# Nanobody side chains at an acidic, partly hydrophobic site on a DsrE family protein

This site on a DsrE family protein from Eubacteriales posed a mixed chemical problem. Its helices and loops placed acidic side chains and exposed backbone groups beside leucine, valine, proline and aromatic rings. A binder had to cover the greasy surface without stranding the polar groups.

Target: MRVIFHIDELNKWPLLLANVTNFLSAEAEATVEVVAYAEAVTYYVGDKELPEKLIGKVDFVACGNALKAWEIETGLLPGYVRVVPSGVVEIIHKQAEGYYYIRP

Starting nanobody (VHH): EVQLVESGGGLVQPGGSLTLSCAASGSTFKHYKMAWYRQAPGKKRELVAGITTQGNTNYMDSVKGRFTISRDNAKNSVYLQMNSLRAEDTAVYYCTAIRYYSELRGLLSYWGQGTLVTVSS

Co-folded model of the target and the binder:
Amino acid sequence: MRVIFHIDELNKWPLLLANVTNFLSAEAEATVEVVAYAEAVTYYVGDKELPEKLIGKVDFVACGNALKAWEIETGLLPGYVRVVPSGVVEIIHKQAEGYYYIRP
Amino acid sequence: EVQLVESGGGLVQPGGSLTLSCAASGSTFKHYKMAWYRQAPGKKRELVAGITTQGNTNYMDSVKGRFTISRDNAKNSVYLQMNSLRAEDTAVYYCTAIRYYSELRGLLSYWGQGTLVTVSS
Repeated sequence: MRVIFHIDELNKWPLLLANVTNFLSAEAEATVEVVAYAEAVTYYVGDKELPEKLIGKVDFVACGNALKAWEIETGLLPGYVRVVPSGVVEIIHKQAEGYYYIRP
Repeated sequence: EVQLVESGGGLVQPGGSLTLSCAASGSTFKHYKMAWYRQAPGKKRELVAGITTQGNTNYMDSVKGRFTISRDNAKNSVYLQMNSLRAEDTAVYYCTAIRYYSELRGLLSYWGQGTLVTVSS
């Protein structure tokens, strides 16, 4: 099972991470991607860390256009964060590949 | 406020190695992301490597595998180990302390004075 989670609100990160954690507990072999855009990308440069157990299992992605809008250089992101040019395009392409879409 | 002092620059032969150090004083160092930037003559400043408060690193493509950034929170220091140096690595290297404040929707950054690295035969 392949799932893409979409987050575009900074305050939704606790709910998103709980949803992802619970999903992987139920579906341990699932492929999970998280795409952040809009203000949500600023979480990657904030003071809070992503759960260590998720970093190796979840593909954490940032929208490059959103990073540019918030004046965040990609080199300031943790190395495990993948940058794509457009979060919208990434979401559309992954759904075309058979990913299920969830927006918490 | 954070004050940053770089050291360890110098003249080195191609293929050589150099370790840059950056000592921080002032505010609590552990709350800052740290980065090394460089600026060659006539070029714009570029981000070389970054390290998060939790120790996660990131590198520009041209230095991956050759440079290593590390931090020691007990010594309020960040380091850049540079191996397999090339002429194109010649630049002034700057240490930077960066903190994002979501409440202010902005980055605060502090910069050192820079240390010169020259890679030449």

All structures and binding effects here were predicted by computer, and none was measured. Numbering is sequential along each chain and follows no antibody scheme. Each round compared a nanobody variant with the reference, the best design up to that point, and only swaps that improved on it were carried forward.

## Round 1: R105→T

In CDR3, R105 formed a salt bridge with target E39 and lay against target W70. Predicted affinity decreased with threonine. The variant could not be placed reliably, but a short, neutral side chain probably lacked both the reach and the charge for those contacts.

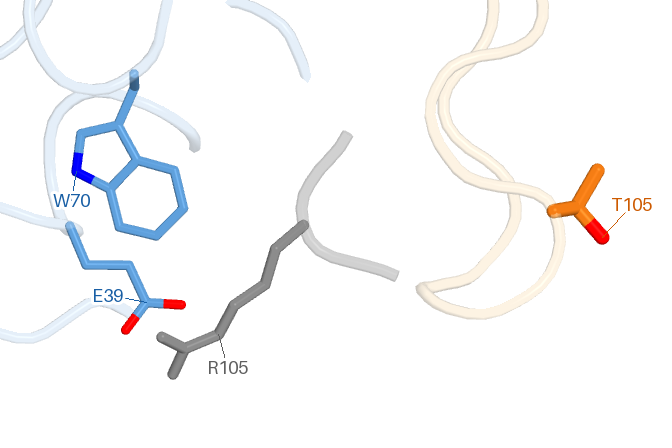
R105→T overlaid on the reference pose, with the old side chain gray, the new one orange, and target E39 and W70 blue. The close-ups each come from a single predicted structure, whose polar contacts are dashed; the text counts only contacts that most of the models share.

## Round 2: H31→F, T53→S and N56→R

Binder H31 grazed target D47, T53 had no steady partner, and N56 rested on target P78 and Y80. Together the swaps were predicted to weaken binding. No dependable structure emerged, and the loss could not be assigned to any one of them.

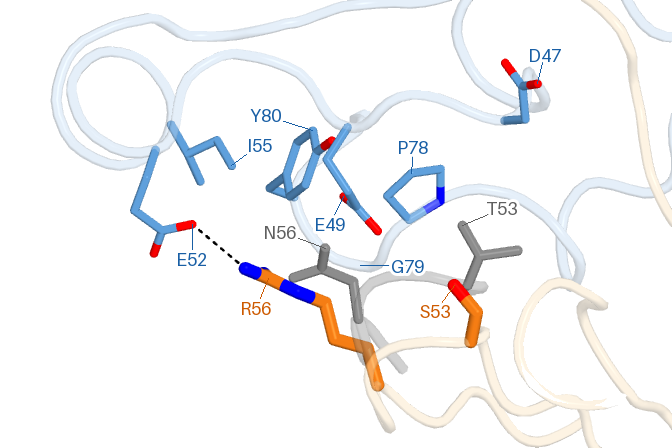
N56→R and T53→S, shown with target E49, P78 and Y80.

## Round 3: R99→F

R99 in CDR3 made a salt bridge to D47 in a target loop. The phenylalanine variant was predicted to bind more weakly. Its geometry was uncertain, though an uncharged ring would be a poor partner for a carboxylate.

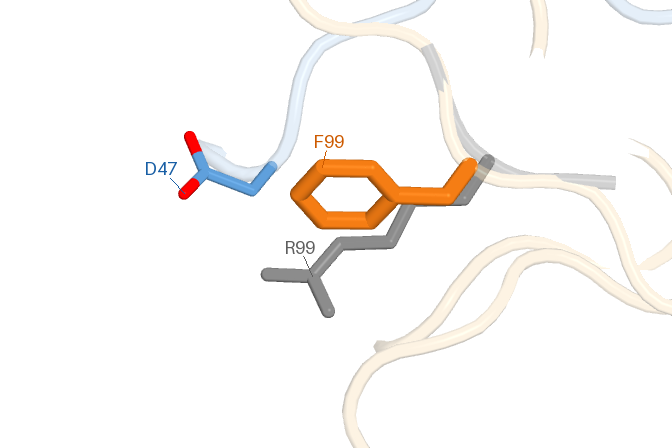
R99→F beside target D47.

## Round 4: N58→K

N58 in CDR2 hydrogen-bonded to the backbone of target T74 and L77 while nestling against G75 and G79. Lysine was predicted to be damaging, and its contacts remained unresolved. A long, flexible amine probably could not reproduce the compact amide's fit against the main chain.

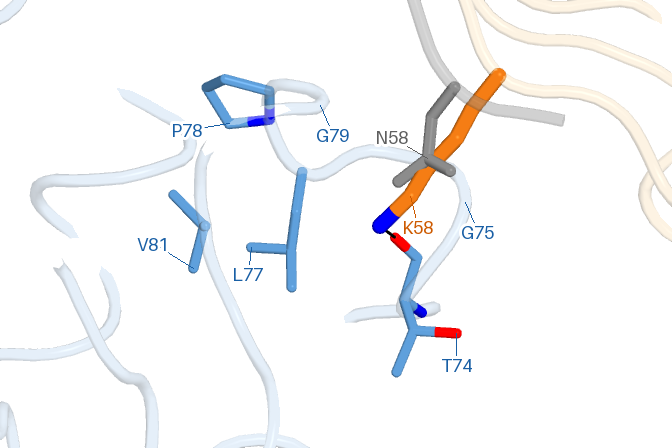
N58→K with target T74, G75, L77 and G79.

## Round 5: R99→T

Threonine replaced the binder arginine that paired with target D47. Predicted binding was weaker, with no trustworthy pose. Since a small polar residue and a large aromatic one had both fallen short, the missing salt bridge was the simplest explanation.

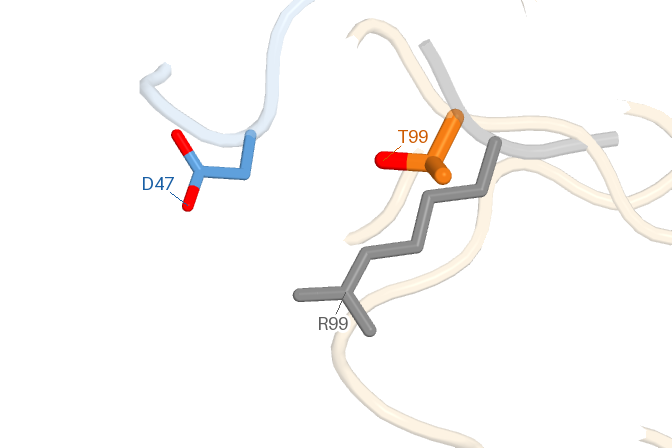
R99→T beside target D47.

## Round 6: F29→I, K33→R and N56→R

Binder F29 had no lasting contact, K33 brushed target V45 and L76, and N56 sat against target P78 and Y80. Predicted affinity decreased, and the complex could not be modelled with confidence. Sharing N56→R with round 2 made that swap a suspect, although neither round isolated it.

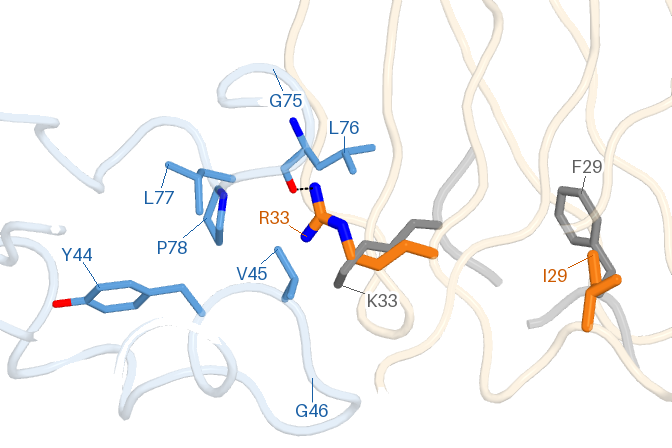
K33→R and F29→I, shown with target V45, G46 and L76.

## Round 7: K33→V and Y100→F

Binder K33 only skimmed target V45 and L76, whereas Y100 packed against target T42 and V45. The pair was predicted to be tolerated, with essentially no change, so the reference stayed.

V33 settled on target V45, and F100 met target T42 and W70. Elsewhere, binder H31 gained a hydrogen bond to target D47, while binder T53 bonded to the backbone of target G46 and leaned on D47. These added contacts brought no clear predicted benefit.

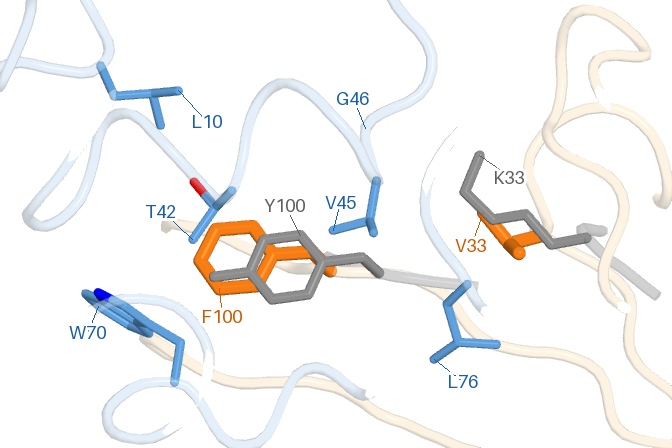
Y100→F and K33→V with target T42, V45 and W70.

## Round 8: N58→H and R105→F

Binder N58 held the target backbone at T74 and L77, and R105 engaged target E39 and W70. Putting rings at both positions was predicted to weaken binding. No reliable pose was available, and either swap could have removed useful polar contacts.

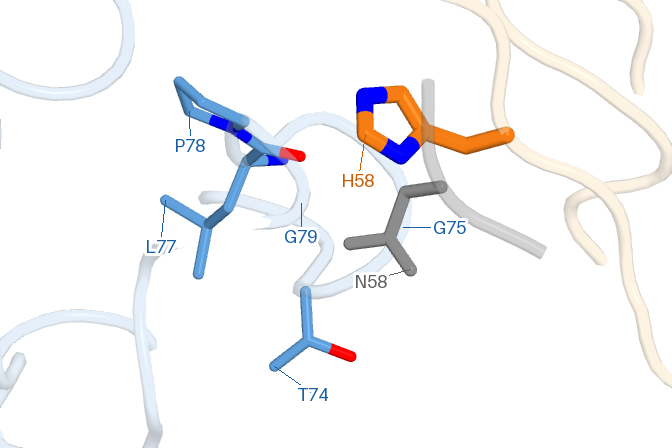
N58→H with target T74, G75, L77 and G79.

## Round 9: T52→Y

T52 in CDR2 sat against target P78. With tyrosine, the nanobody was predicted to bind more weakly. The new contacts were uncertain. Aromatic rings often stack well on proline, but this position may have lacked room for one.

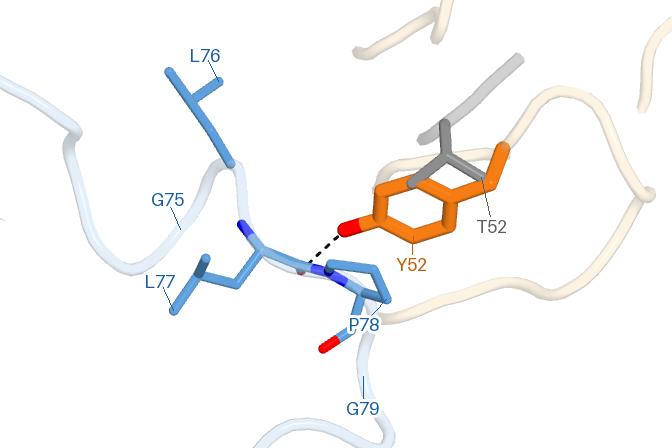
T52→Y with target L76, L77 and P78.

## Round 10: N58→D

Aspartate replaced the binder asparagine that bonded to the backbone of target T74 and L77. Despite the similar shape, the swap was predicted to be damaging. No convincing pose emerged, but chemistry suggested a reason: aspartate lacks the amide's hydrogen-bond donor and brings negative charge to an already acidic surface.

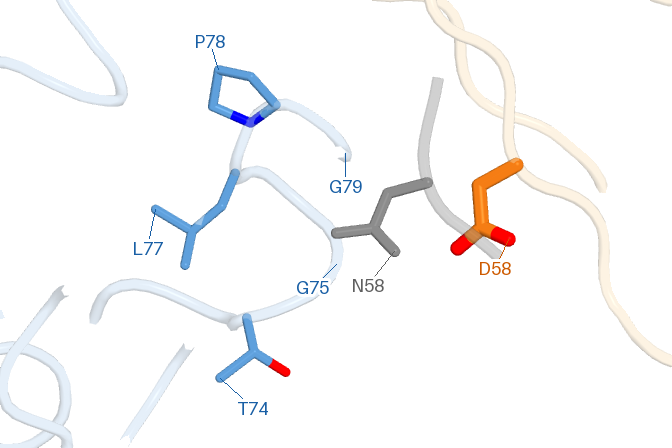
N58→D with target T74, L77 and G79.

## Round 11: N56→Y

N56 in CDR2 lay on target P78 and Y80. Predicted affinity increased with tyrosine, and this variant became the reference.

Y56 kept both contacts and also reached target I55. The broad ring probably covered this hydrophobic patch more fully than a small amide could. Binder positions 52 and 56 both touched target P78, yet responded oppositely to tyrosine, so a neighbor's identity alone was a poor guide.

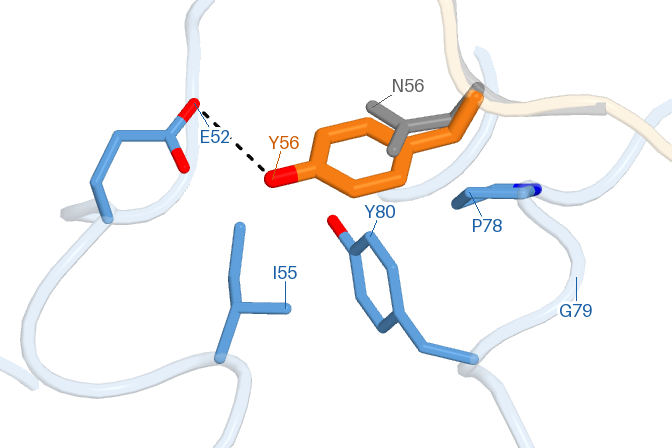
N56→Y with target I55, P78 and Y80.

## Round 12: Y56→R and L107→V

Binder Y56 covered target I55, P78 and Y80, while L107 made glancing contact with target E71 and L76. Predicted binding was far weaker, and the variant could not be positioned reliably. Losing the ring was the likelier cause, consistent with the earlier R56 variants, but L107→V could have contributed.

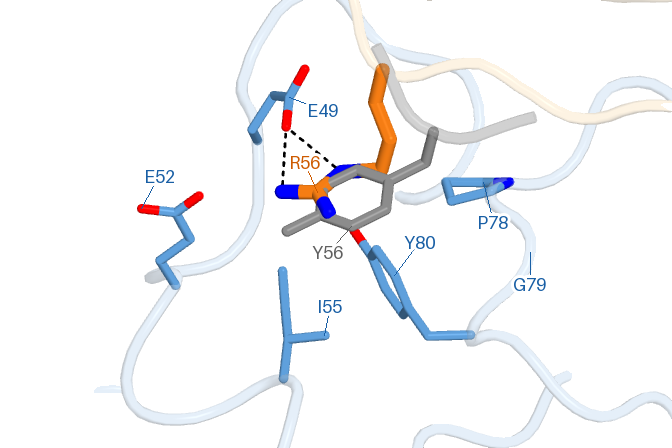
Y56→R with target I55, P78 and Y80.

## Round 13: A35→S and R99→Y

Binder A35 scarcely reached target L76, and R99 supplied the salt bridge to target D47. Predicted affinity decreased sharply. Although the structure was uncertain and the serine's effect unknown, the result fitted the earlier signs that position 99 needed its charge.

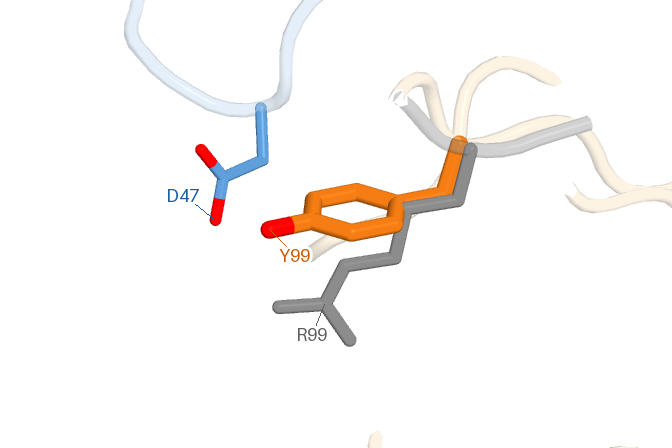
R99→Y beside target D47.

## Round 14: S102→P and L107→K

Within CDR3, S102 had no consistent contact, and L107 lightly touched target E71 and L76. The pair was predicted to be advantageous, and both swaps joined Y56 in the reference.

P102 packed against target L10 and T42, while K107 had no steady partner. Binder Y100 lost its contact with target T42 and gained one with L76. Proline may have added nonpolar contact and stiffened the loop, and lysine may have suited the acidic surroundings. Their contributions were not separated.

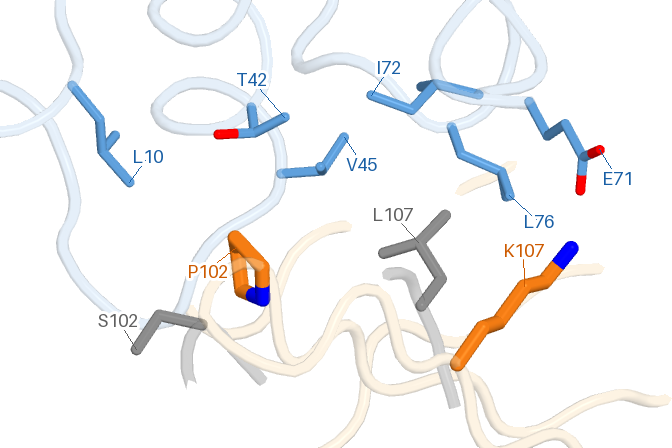
S102→P and L107→K with target L10, T42, E71 and L76.

## Round 15: N58→Y and Y100→R

Binder N58 still bonded to the target backbone at T74 and L77, and Y100 now lay against target V45, I72 and L76. This variant was predicted to bind much more weakly and had no credible pose. Tyrosine could have crowded the target backbone, arginine could have put charge on a greasy patch, or both.

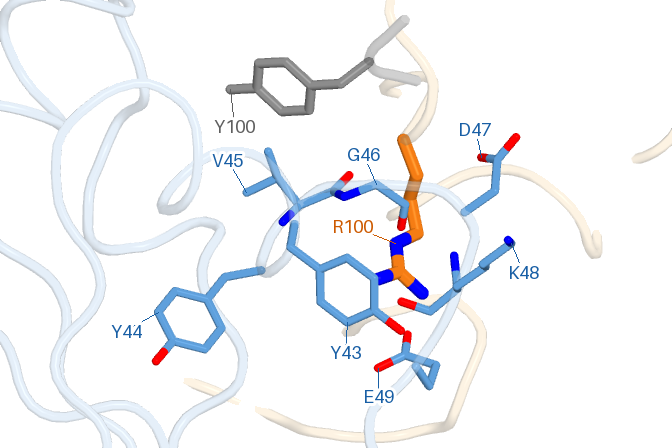
Y100→R overlaid on the reference pose, with target Y44, V45, G46 and D47.

## Round 16: K33→I, T53→A and R105→K

In this reference, K33 packed against target V45, T53 grazed target E49, and R105 lay on target W70 without its earlier salt bridge. The swaps were predicted to strengthen binding, and all were carried forward.

I33 kept the contact with target V45, K105 stayed on target W70, and A53 had no stable partner. Binder Q54 gained a hydrogen bond to the backbone of target D47. Isoleucine plausibly suited valine better, and lysine preserved the long, cationic character that threonine had lacked at 105, but no single swap could be credited.

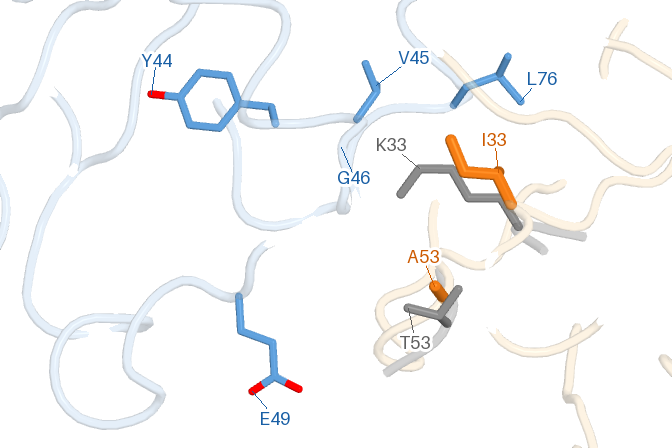
K33→I and T53→A with target V45, E49 and L76.

## Round 17: P102→G

Binder P102 rested on target L10 and T42. Predicted binding was weaker with glycine, so proline stayed.

G102 only brushed target L10, T42 and W70, and a new contact between binder I33 and target L76 did not make up the difference. This single swap supported a role for proline, whether through packing, loop rigidity or both.

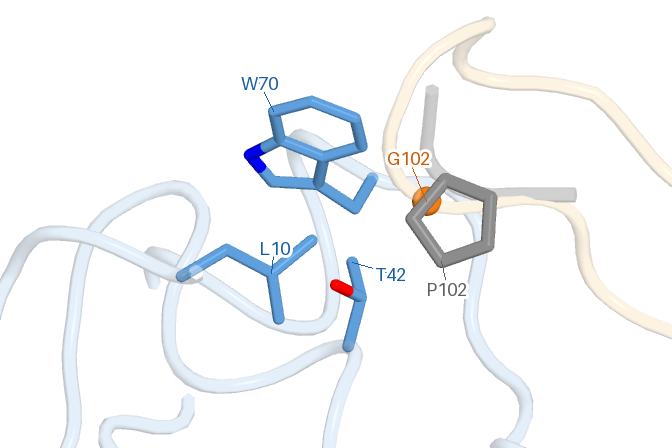
P102→G with target L10, T42 and W70.

## Round 18: G50→A, Y56→F and N58→R

Binder G50 skimmed target G75, Y56 covered target I55, P78 and Y80, and N58 bonded to the backbone of target T74 and L77. Predicted affinity decreased, and the reference was retained.

A50 met target L76, and F56 kept the tyrosine's partners. R58 lay along target G75, L77 and G79, with its hydrogen bonds shifted to the backbone of P78 and V81. Losing the asparagine's bonding pattern would fit the other results at 58, though the accompanying swaps could also have mattered.

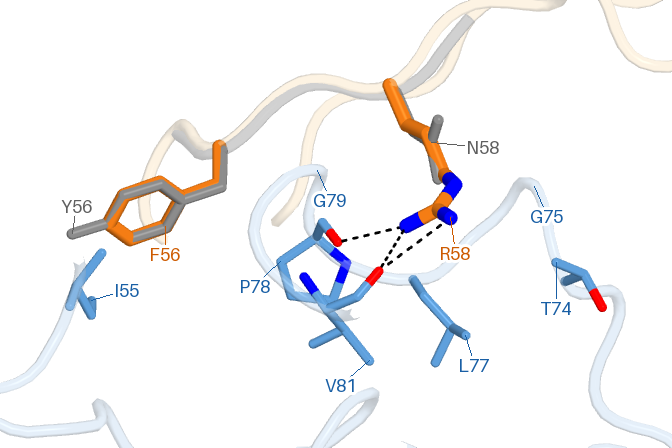
N58→R and Y56→F with target I55, P78, G79 and V81.

## The best design and what the target wanted

The best design came from round 16 and carried K33→I, T53→A, N56→Y, S102→P, R105→K and L107→K. It was predicted to bind far more tightly than the start, with moderate confidence in the modelled interface.

Final nanobody: EVQLVESGGGLVQPGGSLTLSCAASGSTFKHYIMAWYRQAPGKKRELVAGITAQGYTNYMDSVKGRFTISRDNAKNSVYLQMNSLRAEDTAVYYCTAIRYYPELKGKLSYWGQGTLVTVSS

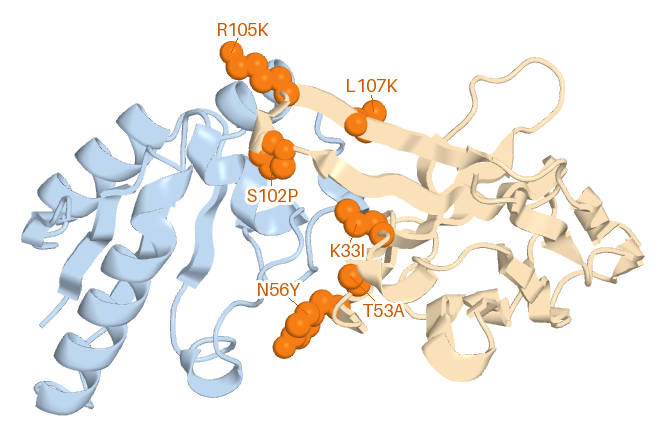
The final complex, with the target pale blue, the nanobody pale orange and the side chains that differ from the start as orange spheres.

In CDR2, the predictions favored tyrosine at 56 over target I55, P78 and Y80, a compact threonine at 52, and asparagine at 58 for the target backbone. In CDR3, they favored arginine at 99 for target D47, proline at 102 against target L10 and T42, and a long, positive side chain at 105 on target W70. An aromatic residue at 100 and a branched hydrophobic one at 33 appeared suitable, though both were tested only in combinations.

Several other contacts were never varied, so their importance remained untested. Framework Y37 hydrogen-bonded to target E73, binder L47 and I98 packed against target L76, binder Q54 touched target D47 and E49, and binder T57 paired backbone to backbone with target G79.

The predictions argued against neutralizing position 99, replacing N58, putting a bulky ring at 52, or trimming 102 to glycine or 105 to threonine. Less directly, they also disfavored arginine at 56 or 100. Even on this acidic target, added positive charge seemed a poor trade for a ring on a hydrophobic patch or an amide fitted to the backbone.